Client: My target is a phage tail protein, or possibly one domain of it. What site does my 94-residue minibinder cover?

Target sequence: MRRPIKYQIIKLSVTGAGSFPISAETDKAYKKVTGIQFNSTDSNALKDTVFSKFEIDSNEIFPDGFEVKLIQTGLEVTPNERFYKVDERAEGSTVAGSYKDAGNAAAYPYNAYIYLRLENRVDDEKASS

Starting design: DDAEEEYSNFKFLLTNYIVVAAQILKNPKKFKAKFIERTMEELEEAIEDFEEEVEENGEFDENDDDGFYASAEEIIKDGYQVLKELKELIKKNQ

Computed backbone of the complex, before any changes:
Amino acid sequence: MRRPIKYQIIKLSVTGAGSFPISAETDKAYKKVTGIQFNSTDSNALKDTVFSKFEIDSNEIFPDGFEVKLIQTGLEVTPNERFYKVDERAEGSTVAGSYKDAGNAAAYPYNAYIYLRLENRVDDEKASS
Amino acid sequence: DDAEEEYSNFKFLLTNYIVVAAQILKNPKKFKAKFIERTMEELEEAIEDFEEEVEENGEFDENDDDGFYASAEEIIKDGYQVLKELKELIKKNQ
């Protein structure tokens, strides 16, 4: 059985309070972005930390000032089930925005991860599996 | 294709469990002992699975590099480091 799902990972090394750009391109081989997941290695960092205008394919997913903790699912949920559901075009679309760290982490640096779930591989219809 | 999708899946799982482990290590009193033990087990399995995938089929990081991204070797190293720390935490609490 085939599973035409790819996970794309955007890693941010957050060195202190301030803005860190999010800039990525979705894999051209997949038609859709179906999920977004966010995690941080420092749970204290999430207090008052926000996205600044998170967009996929120029569509606003999270507005300026959207608290990152609002899309965090409990750690007891398996990783595959922690996705915030979206339905956006992949195929090389732009992922853009900023991560604004509020300065509340227990230690710096820490890592923040934005995971994209990509589905519907472009060439699956050609039976090239 | 299938190898790249499997690579991305194992990398996703490993980085997720590294994050969970890191959060436990920073504030272990927030977490039940069974959750900590389960996390240690899942992390160890995720490291082994990712290592095996990389060894068999190589790396597929073409579109995942955001300028801060480390190689599969660095992710695996981070995994083993937090695994070691979790094991020490579990021993200390016995």

Consultant: The binder's first helix lies across target strands bearing Y7, I9, N39, Y113 and Y115, beside P79 and R82. Its far end and the following segment reach target D42 and L75. All structures here, and all effects on binding, are computed rather than measured. Each candidate is compared with the incumbent, the best design so far.

Client: What happens with N9E and F68Q?

Consultant: Predicted affinity rises, making this candidate the incumbent. Binder E9 keeps the contact with target Y7 and adds a salt bridge to R2. In a binder loop, Q68 grazes target K11, as phenylalanine did, and also L12 and P21. The charge pairing may help, but neither replacement is tested alone.

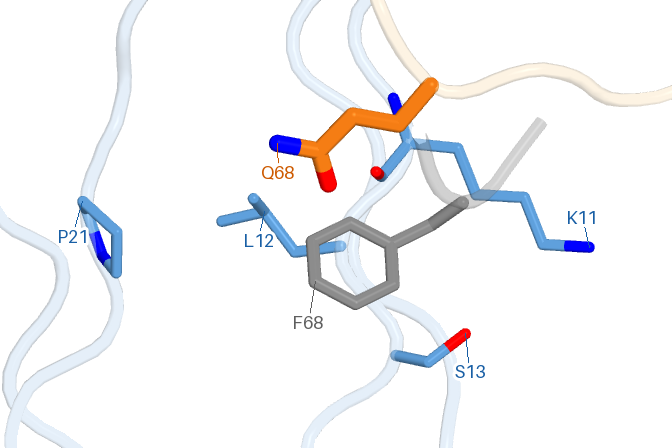
F68Q is shown near target K11, L12 and P21, with the old side chain gray, the new one orange and target residues blue. Only one of the repeated predictions is pictured each time, with dashes for its possible hydrogen bonds; the discussion ignores those that don't recur across predictions.

Client: And K26L with D66L?

Consultant: This pair is predicted to stabilize the complex greatly and is carried forward. At the end of the first helix, L26 trades a salt bridge with target D42 for close contact with D42 and A106. Loop residue 66, which only brushed target A24, now rests against I10. Burying nonpolar surface plausibly outweighs an exposed ion pair, though either leucine could be responsible.

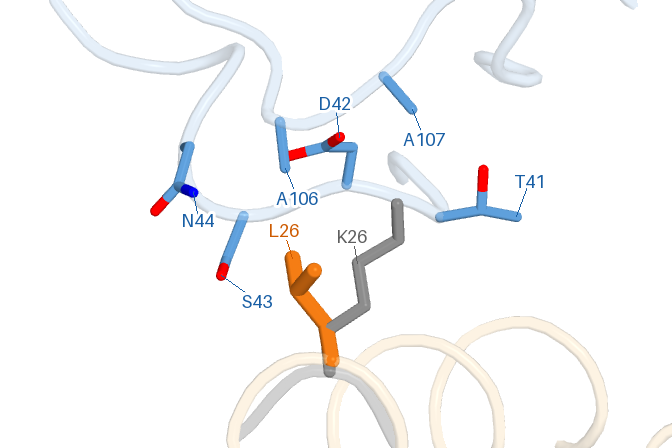
K26L is shown with target D42, N44 and A106.

Client: What about V20D?

Consultant: Predicted affinity increases, and D20 joins the incumbent. This first-helix position still touches target L75 but now also forms a salt bridge with R82, while binder Q23 gains a hydrogen bond to target N39. The likely benefit is giving the arginine a partner that valine cannot provide.

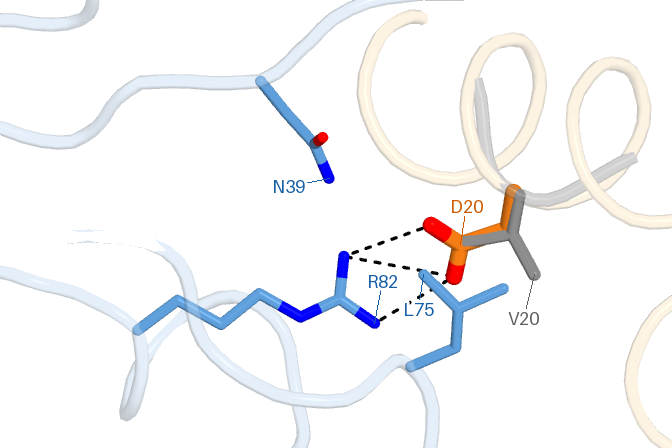
V20D is shown with target N39, L75 and R82.

Client: How do E9N, L26F and F35E fare?

Consultant: They are predicted to destabilize the complex, so the incumbent stays. Binder N9 loses the bridge to target R2, and F26 shifts from D42 toward N44. In the second helix, E35 gives up the ring's contacts with target L75 and E76 and puts a negative charge near E76. Repulsion is a reasonable suspect, but the effects cannot be separated.

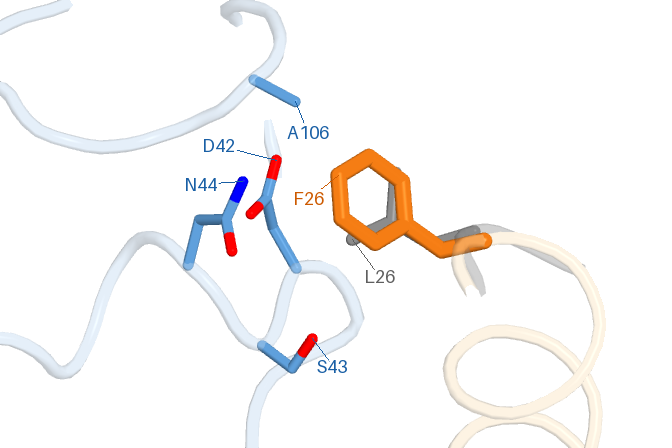
L26F is shown with target D42, N44 and A106.

Client: What does N16D do?

Consultant: Predicted affinity falls sharply, and it is discarded. Binder N16, midway along the first helix, hydrogen-bonds to target Q37 and R82. Aspartate keeps the Q37 bond, adds one to N39 and forms a salt bridge with R82, although some contacts near the binder's N-terminus disappear. The local contacts do not explain the loss. Perhaps burying a charge here is costly, especially one turn from binder D20.

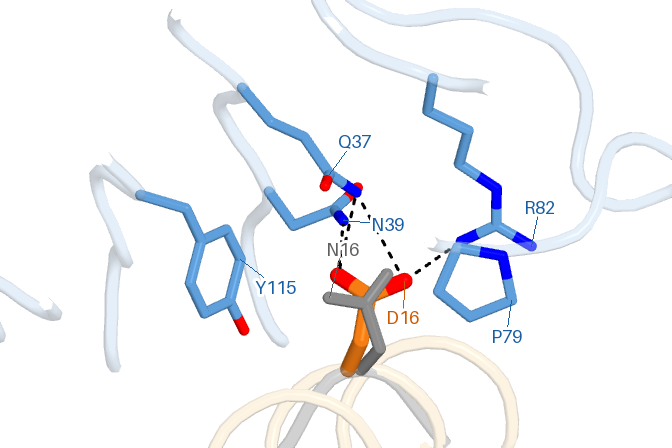
N16D is shown with target Q37, N39, P79, R82 and Y115.

Client: And D1A with V19A?

Consultant: Predicted affinity holds steady, so neither is adopted. The binder's first residue hardly reaches the target in either form. A19 retains target N39 and Y113 and exchanges T41 for S40, while binder N16 gains hydrogen bonds. A smaller side chain apparently suffices at 19.

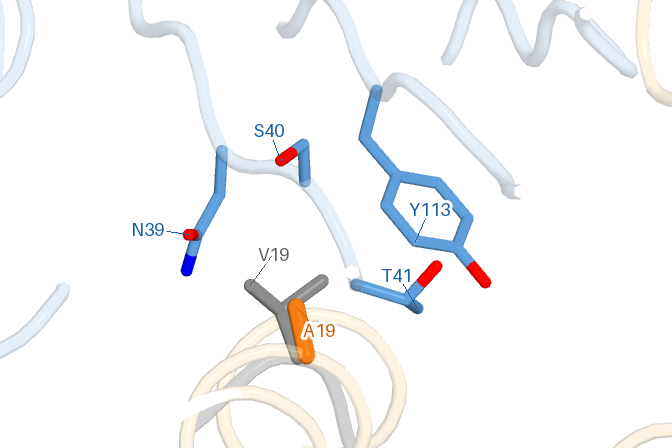
V19A is shown with target N39, S40, T41 and Y113.

Client: What about T15V, N27K and A70P?

Consultant: They are predicted to stabilize the complex, and all enter the incumbent. In the first helix, V15 gives up threonine's hydrogen bond to target Y115 and nestles against I9, Y113 and Y115, a patch suited to nonpolar groups. In the loops, K27 turns a glancing contact with target N44 into a hydrogen bond, and P70 newly meets I9. Binder Q68 gains a backbone hydrogen bond with target K11, while binder Y69 loses contact with K11 and Y113. The credit belongs to the set.

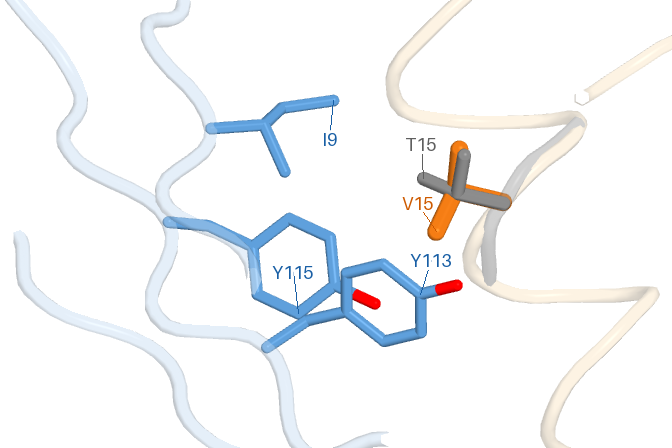
T15V is shown with target I9, Y113 and Y115.

Client: Does V54L matter?

Consultant: Predicted affinity is essentially unchanged, and valine stays. Neither side chain at this second-helix position makes lasting contact with the target.

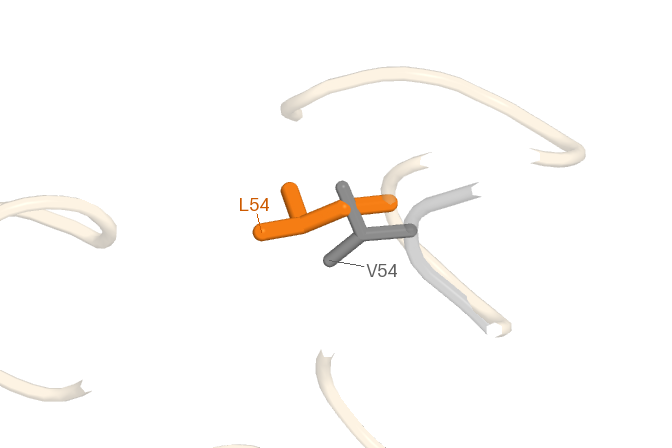
V54L is shown, with no target residue close enough to draw.

Client: How about N16H, D20T and E88K?

Consultant: Predicted affinity decreases, and the candidate is dropped. Binder H16 touches target L75 and P79 but lacks asparagine's hydrogen bonds to Q37, N39 and R82. T20 keeps L75 but loses the R82 salt bridge, and residue 88, in the third helix, is off the interface. Depriving R82 of both partners may be the cost.

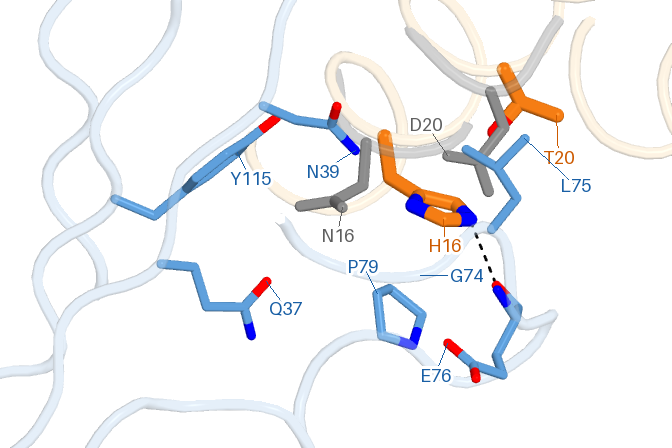
N16H and D20T are shown with target Q37, N39, L75 and P79.

Client: And D2N with E9A?

Consultant: Predicted affinity barely moves, leaving the incumbent in place. Binder residue 2 only skims target R121 either way, and A9 still meets Y7. In this incumbent E9 no longer bridges to target R2, so alanine has little to lose.

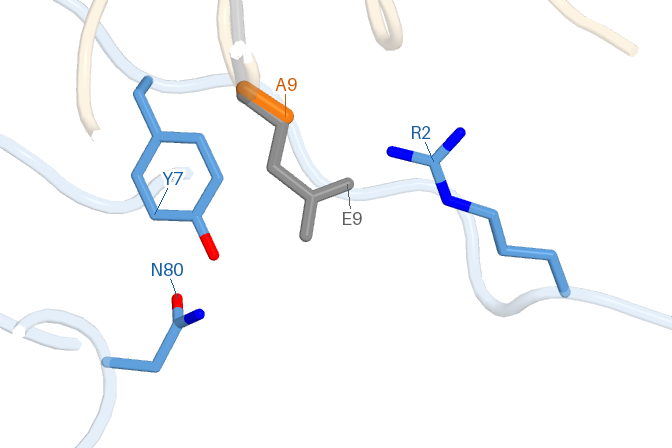
E9A is shown with target R2, Y7 and N80.

Client: What comes of A3L and A22K?

Consultant: The complex is predicted to be about as stable, and neither is kept. Both sit in the first helix, where residue 3 has no settled target contact and residue 22 touches target T41 as either alanine or lysine.

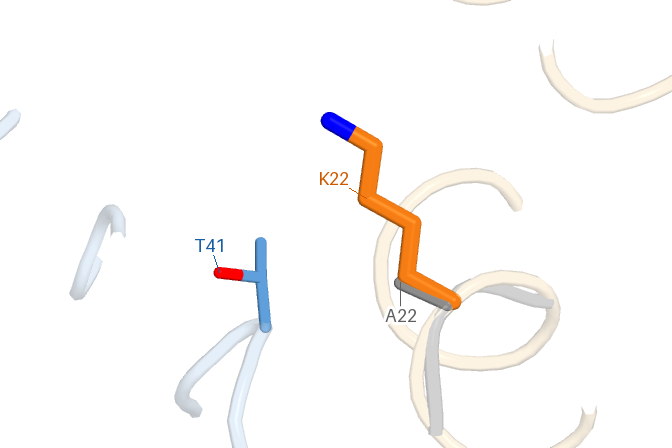
A22K is shown beside target T41.

Client: What about E5D and E9L?

Consultant: Predicted affinity stays level, and so the incumbent remains. The shorter binder D5 loses snug contact with target P4, I5 and Y30 but preserves the Y30 hydrogen bond and R121 salt bridge, suggesting that the acidic group matters more than its reach. L9 still lies against target Y7.

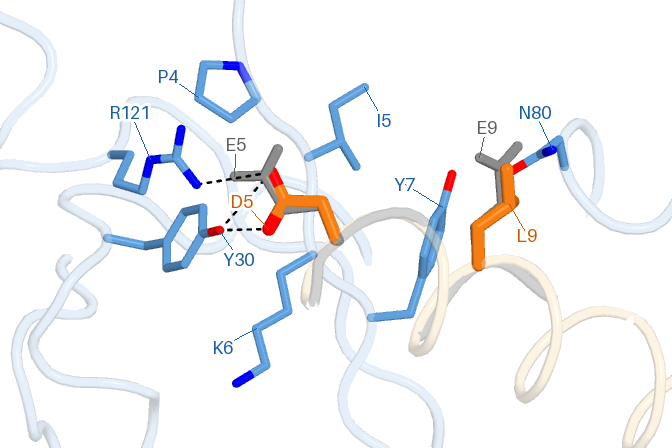
E5D and E9L are shown with target P4, I5, Y7, Y30 and R121.

Client: And K11A with N16Q?

Consultant: There is no real shift in predicted affinity, and they are set aside. Binder A11 mostly withdraws from target I9. Q16 loses the N39 hydrogen bond but keeps those to Q37 and R82 and adds contact with Y115. A longer neutral amide seems to serve much the same role.

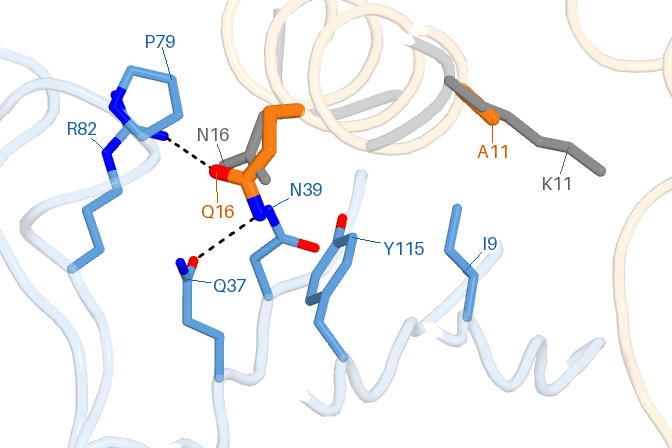
N16Q and K11A are shown with target I9, Q37, N39, R82 and Y115.

Client: How do S8E and Y69L do?

Consultant: Predicted affinity falls, so both are rejected. Binder S8 sits against target Y7 and hydrogen-bonds to its backbone, whereas glutamate loses that hold and touches K6. Loop residue 69 still contacts target I9 as leucine. The missing serine bond is the more visible loss, but removing the tyrosine ring may also count.

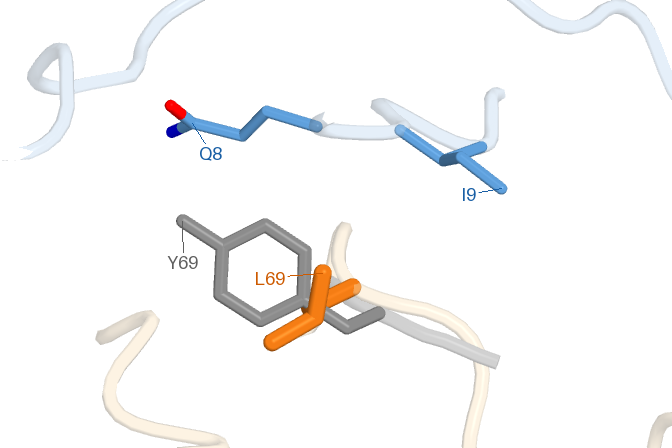
Y69L is shown with target Q8 and I9.

Client: What about D2A, A22K and F35L?

Consultant: Predicted affinity is about the same, and the incumbent stands. Binder A2 loses a marginal contact with target R121, and K22 again touches T41. L35 preserves the contacts with target L75 and E76, while binder R38 gains a hydrogen bond to the E76 backbone. Position 35 seems to accept a nonpolar side chain without a ring.

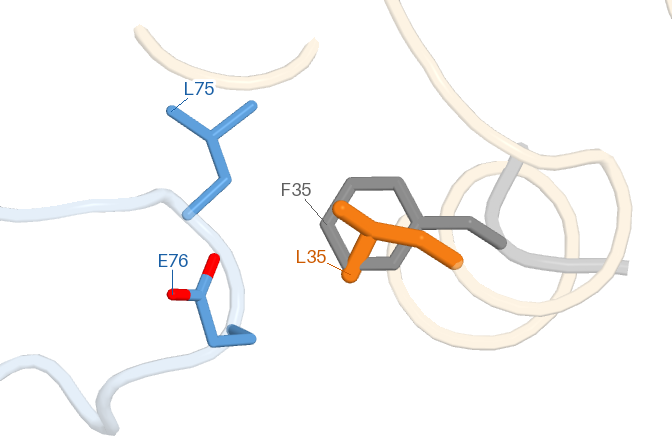
F35L is shown with target L75 and E76.

Client: And K27H with Q68L?

Consultant: They are predicted to leave stability much as it is, and are not retained. Binder H27 still hydrogen-bonds to target N44. L68 keeps the bond with target K11, which runs between backbones and so needs no particular side chain.

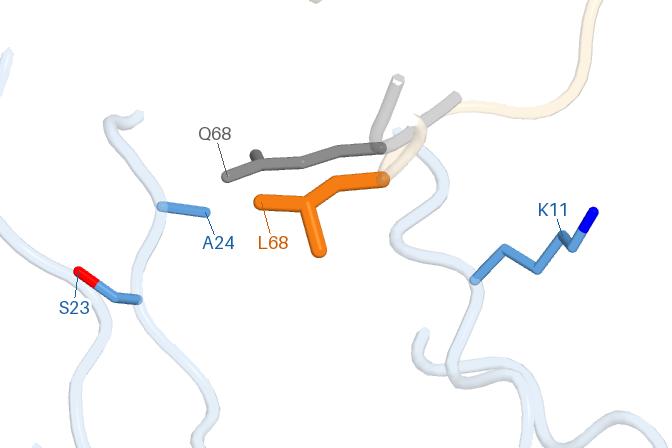
Q68L is shown with target K11, S23 and A24.

Client: What happens with N16H and Y17F?

Consultant: Predicted affinity is comparable, so the incumbent continues. This time, with binder D20 present, H16 hydrogen-bonds to target Q37, N39 and R82. Histidine can therefore fit, and the earlier loss may reflect D20T or the combination. Binder F17 keeps the contact with target P79 without needing a hydroxyl.

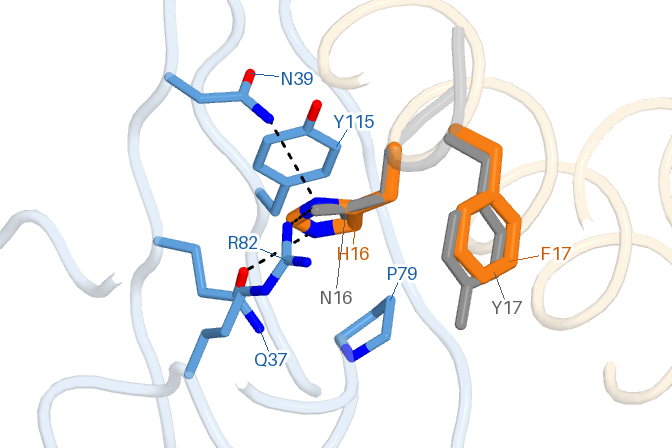
N16H and Y17F are shown with target Q37, N39, P79 and R82.

Client: How about A22K, E52S and E88K?

Consultant: Predicted affinity shows no clear change, and none is carried forward. Binder K22 keeps its contact with target T41, while positions 52 and 88, in the second and third helices, lie away from the target.

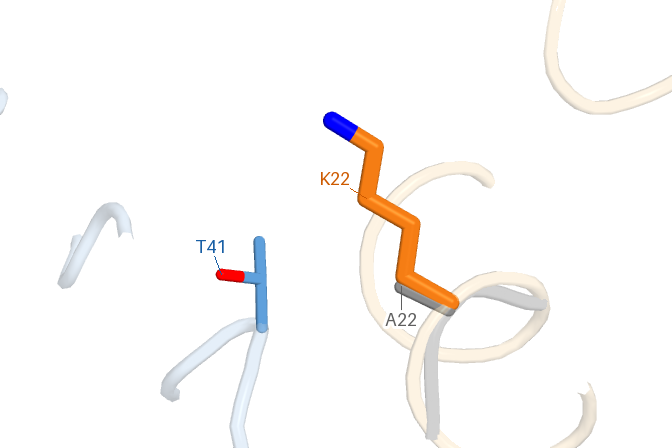
A22K is shown next to target T41.

Client: And Q23P with Y69H?

Consultant: These are predicted to destabilize the complex and are discarded. Binder Q23 hydrogen-bonds to the backbone of target S40 and lies against S43 and L75. Proline loses the bond and scarcely reaches the other residues. It may also distort the helix, since binder L26 loses target D42 and A106. H69 loosens its contact with target I9, so either replacement could contribute.

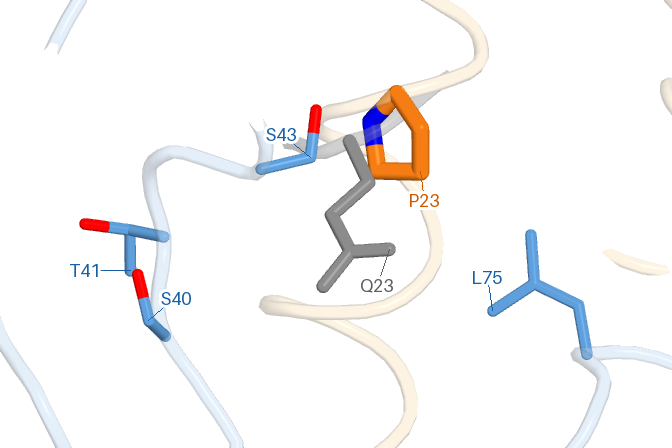
Q23P is shown with target S40, S43 and L75.

Client: Which design comes out best overall?

Consultant: The incumbent carrying N9E, T15V, V20D, K26L, N27K, D66L, F68Q and A70P. Its predicted affinity is far above that of the starting design, and its interface is modelled with confidence.

Final design: DDAEEEYSEFKFLLVNYIVDAAQILLKPKKFKAKFIERTMEELEEAIEDFEEEVEENGEFDENDDLGQYPSAEEIIKDGYQVLKELKELIKKNQ

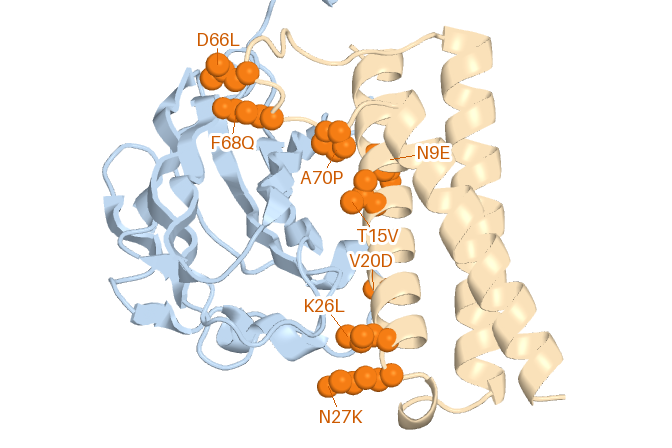
The whole final complex is shown with the target pale blue, the binder pale orange and side chains that differ from the start as orange spheres.

Client: So what does this target want from a binder?

Consultant: The predictions favor a first helix that combines nonpolar contacts with well-placed polar groups. Binder F12, never varied, sits among target Y7, P79, F83 and Y115. Binder V15 and P70 cover target I9, and L26 meets A106. Leucine at 66 arrives with the largest gain, though its I10 contact does not persist in the final model. Position 35 suits phenylalanine or leucine against target L75.

On the polar side, the predictions favor a neutral hydrogen-bonding residue at binder 16, facing target Q37 and R82, and aspartate at 20 to pair with R82. They also support an acid at 5, serine at 8, glutamine at 23 and a hydrogen-bonding side chain at 27. Binder positions 9, 19, 22 and 68 appear tolerant.

The clearest thing to avoid is aspartate at 16. Glutamate at 8 or 35, proline at 23, phenylalanine at 26, and loss of D20 or Y69 also accompany lower predicted affinity, but only alongside other replacements, so those warnings are less certain.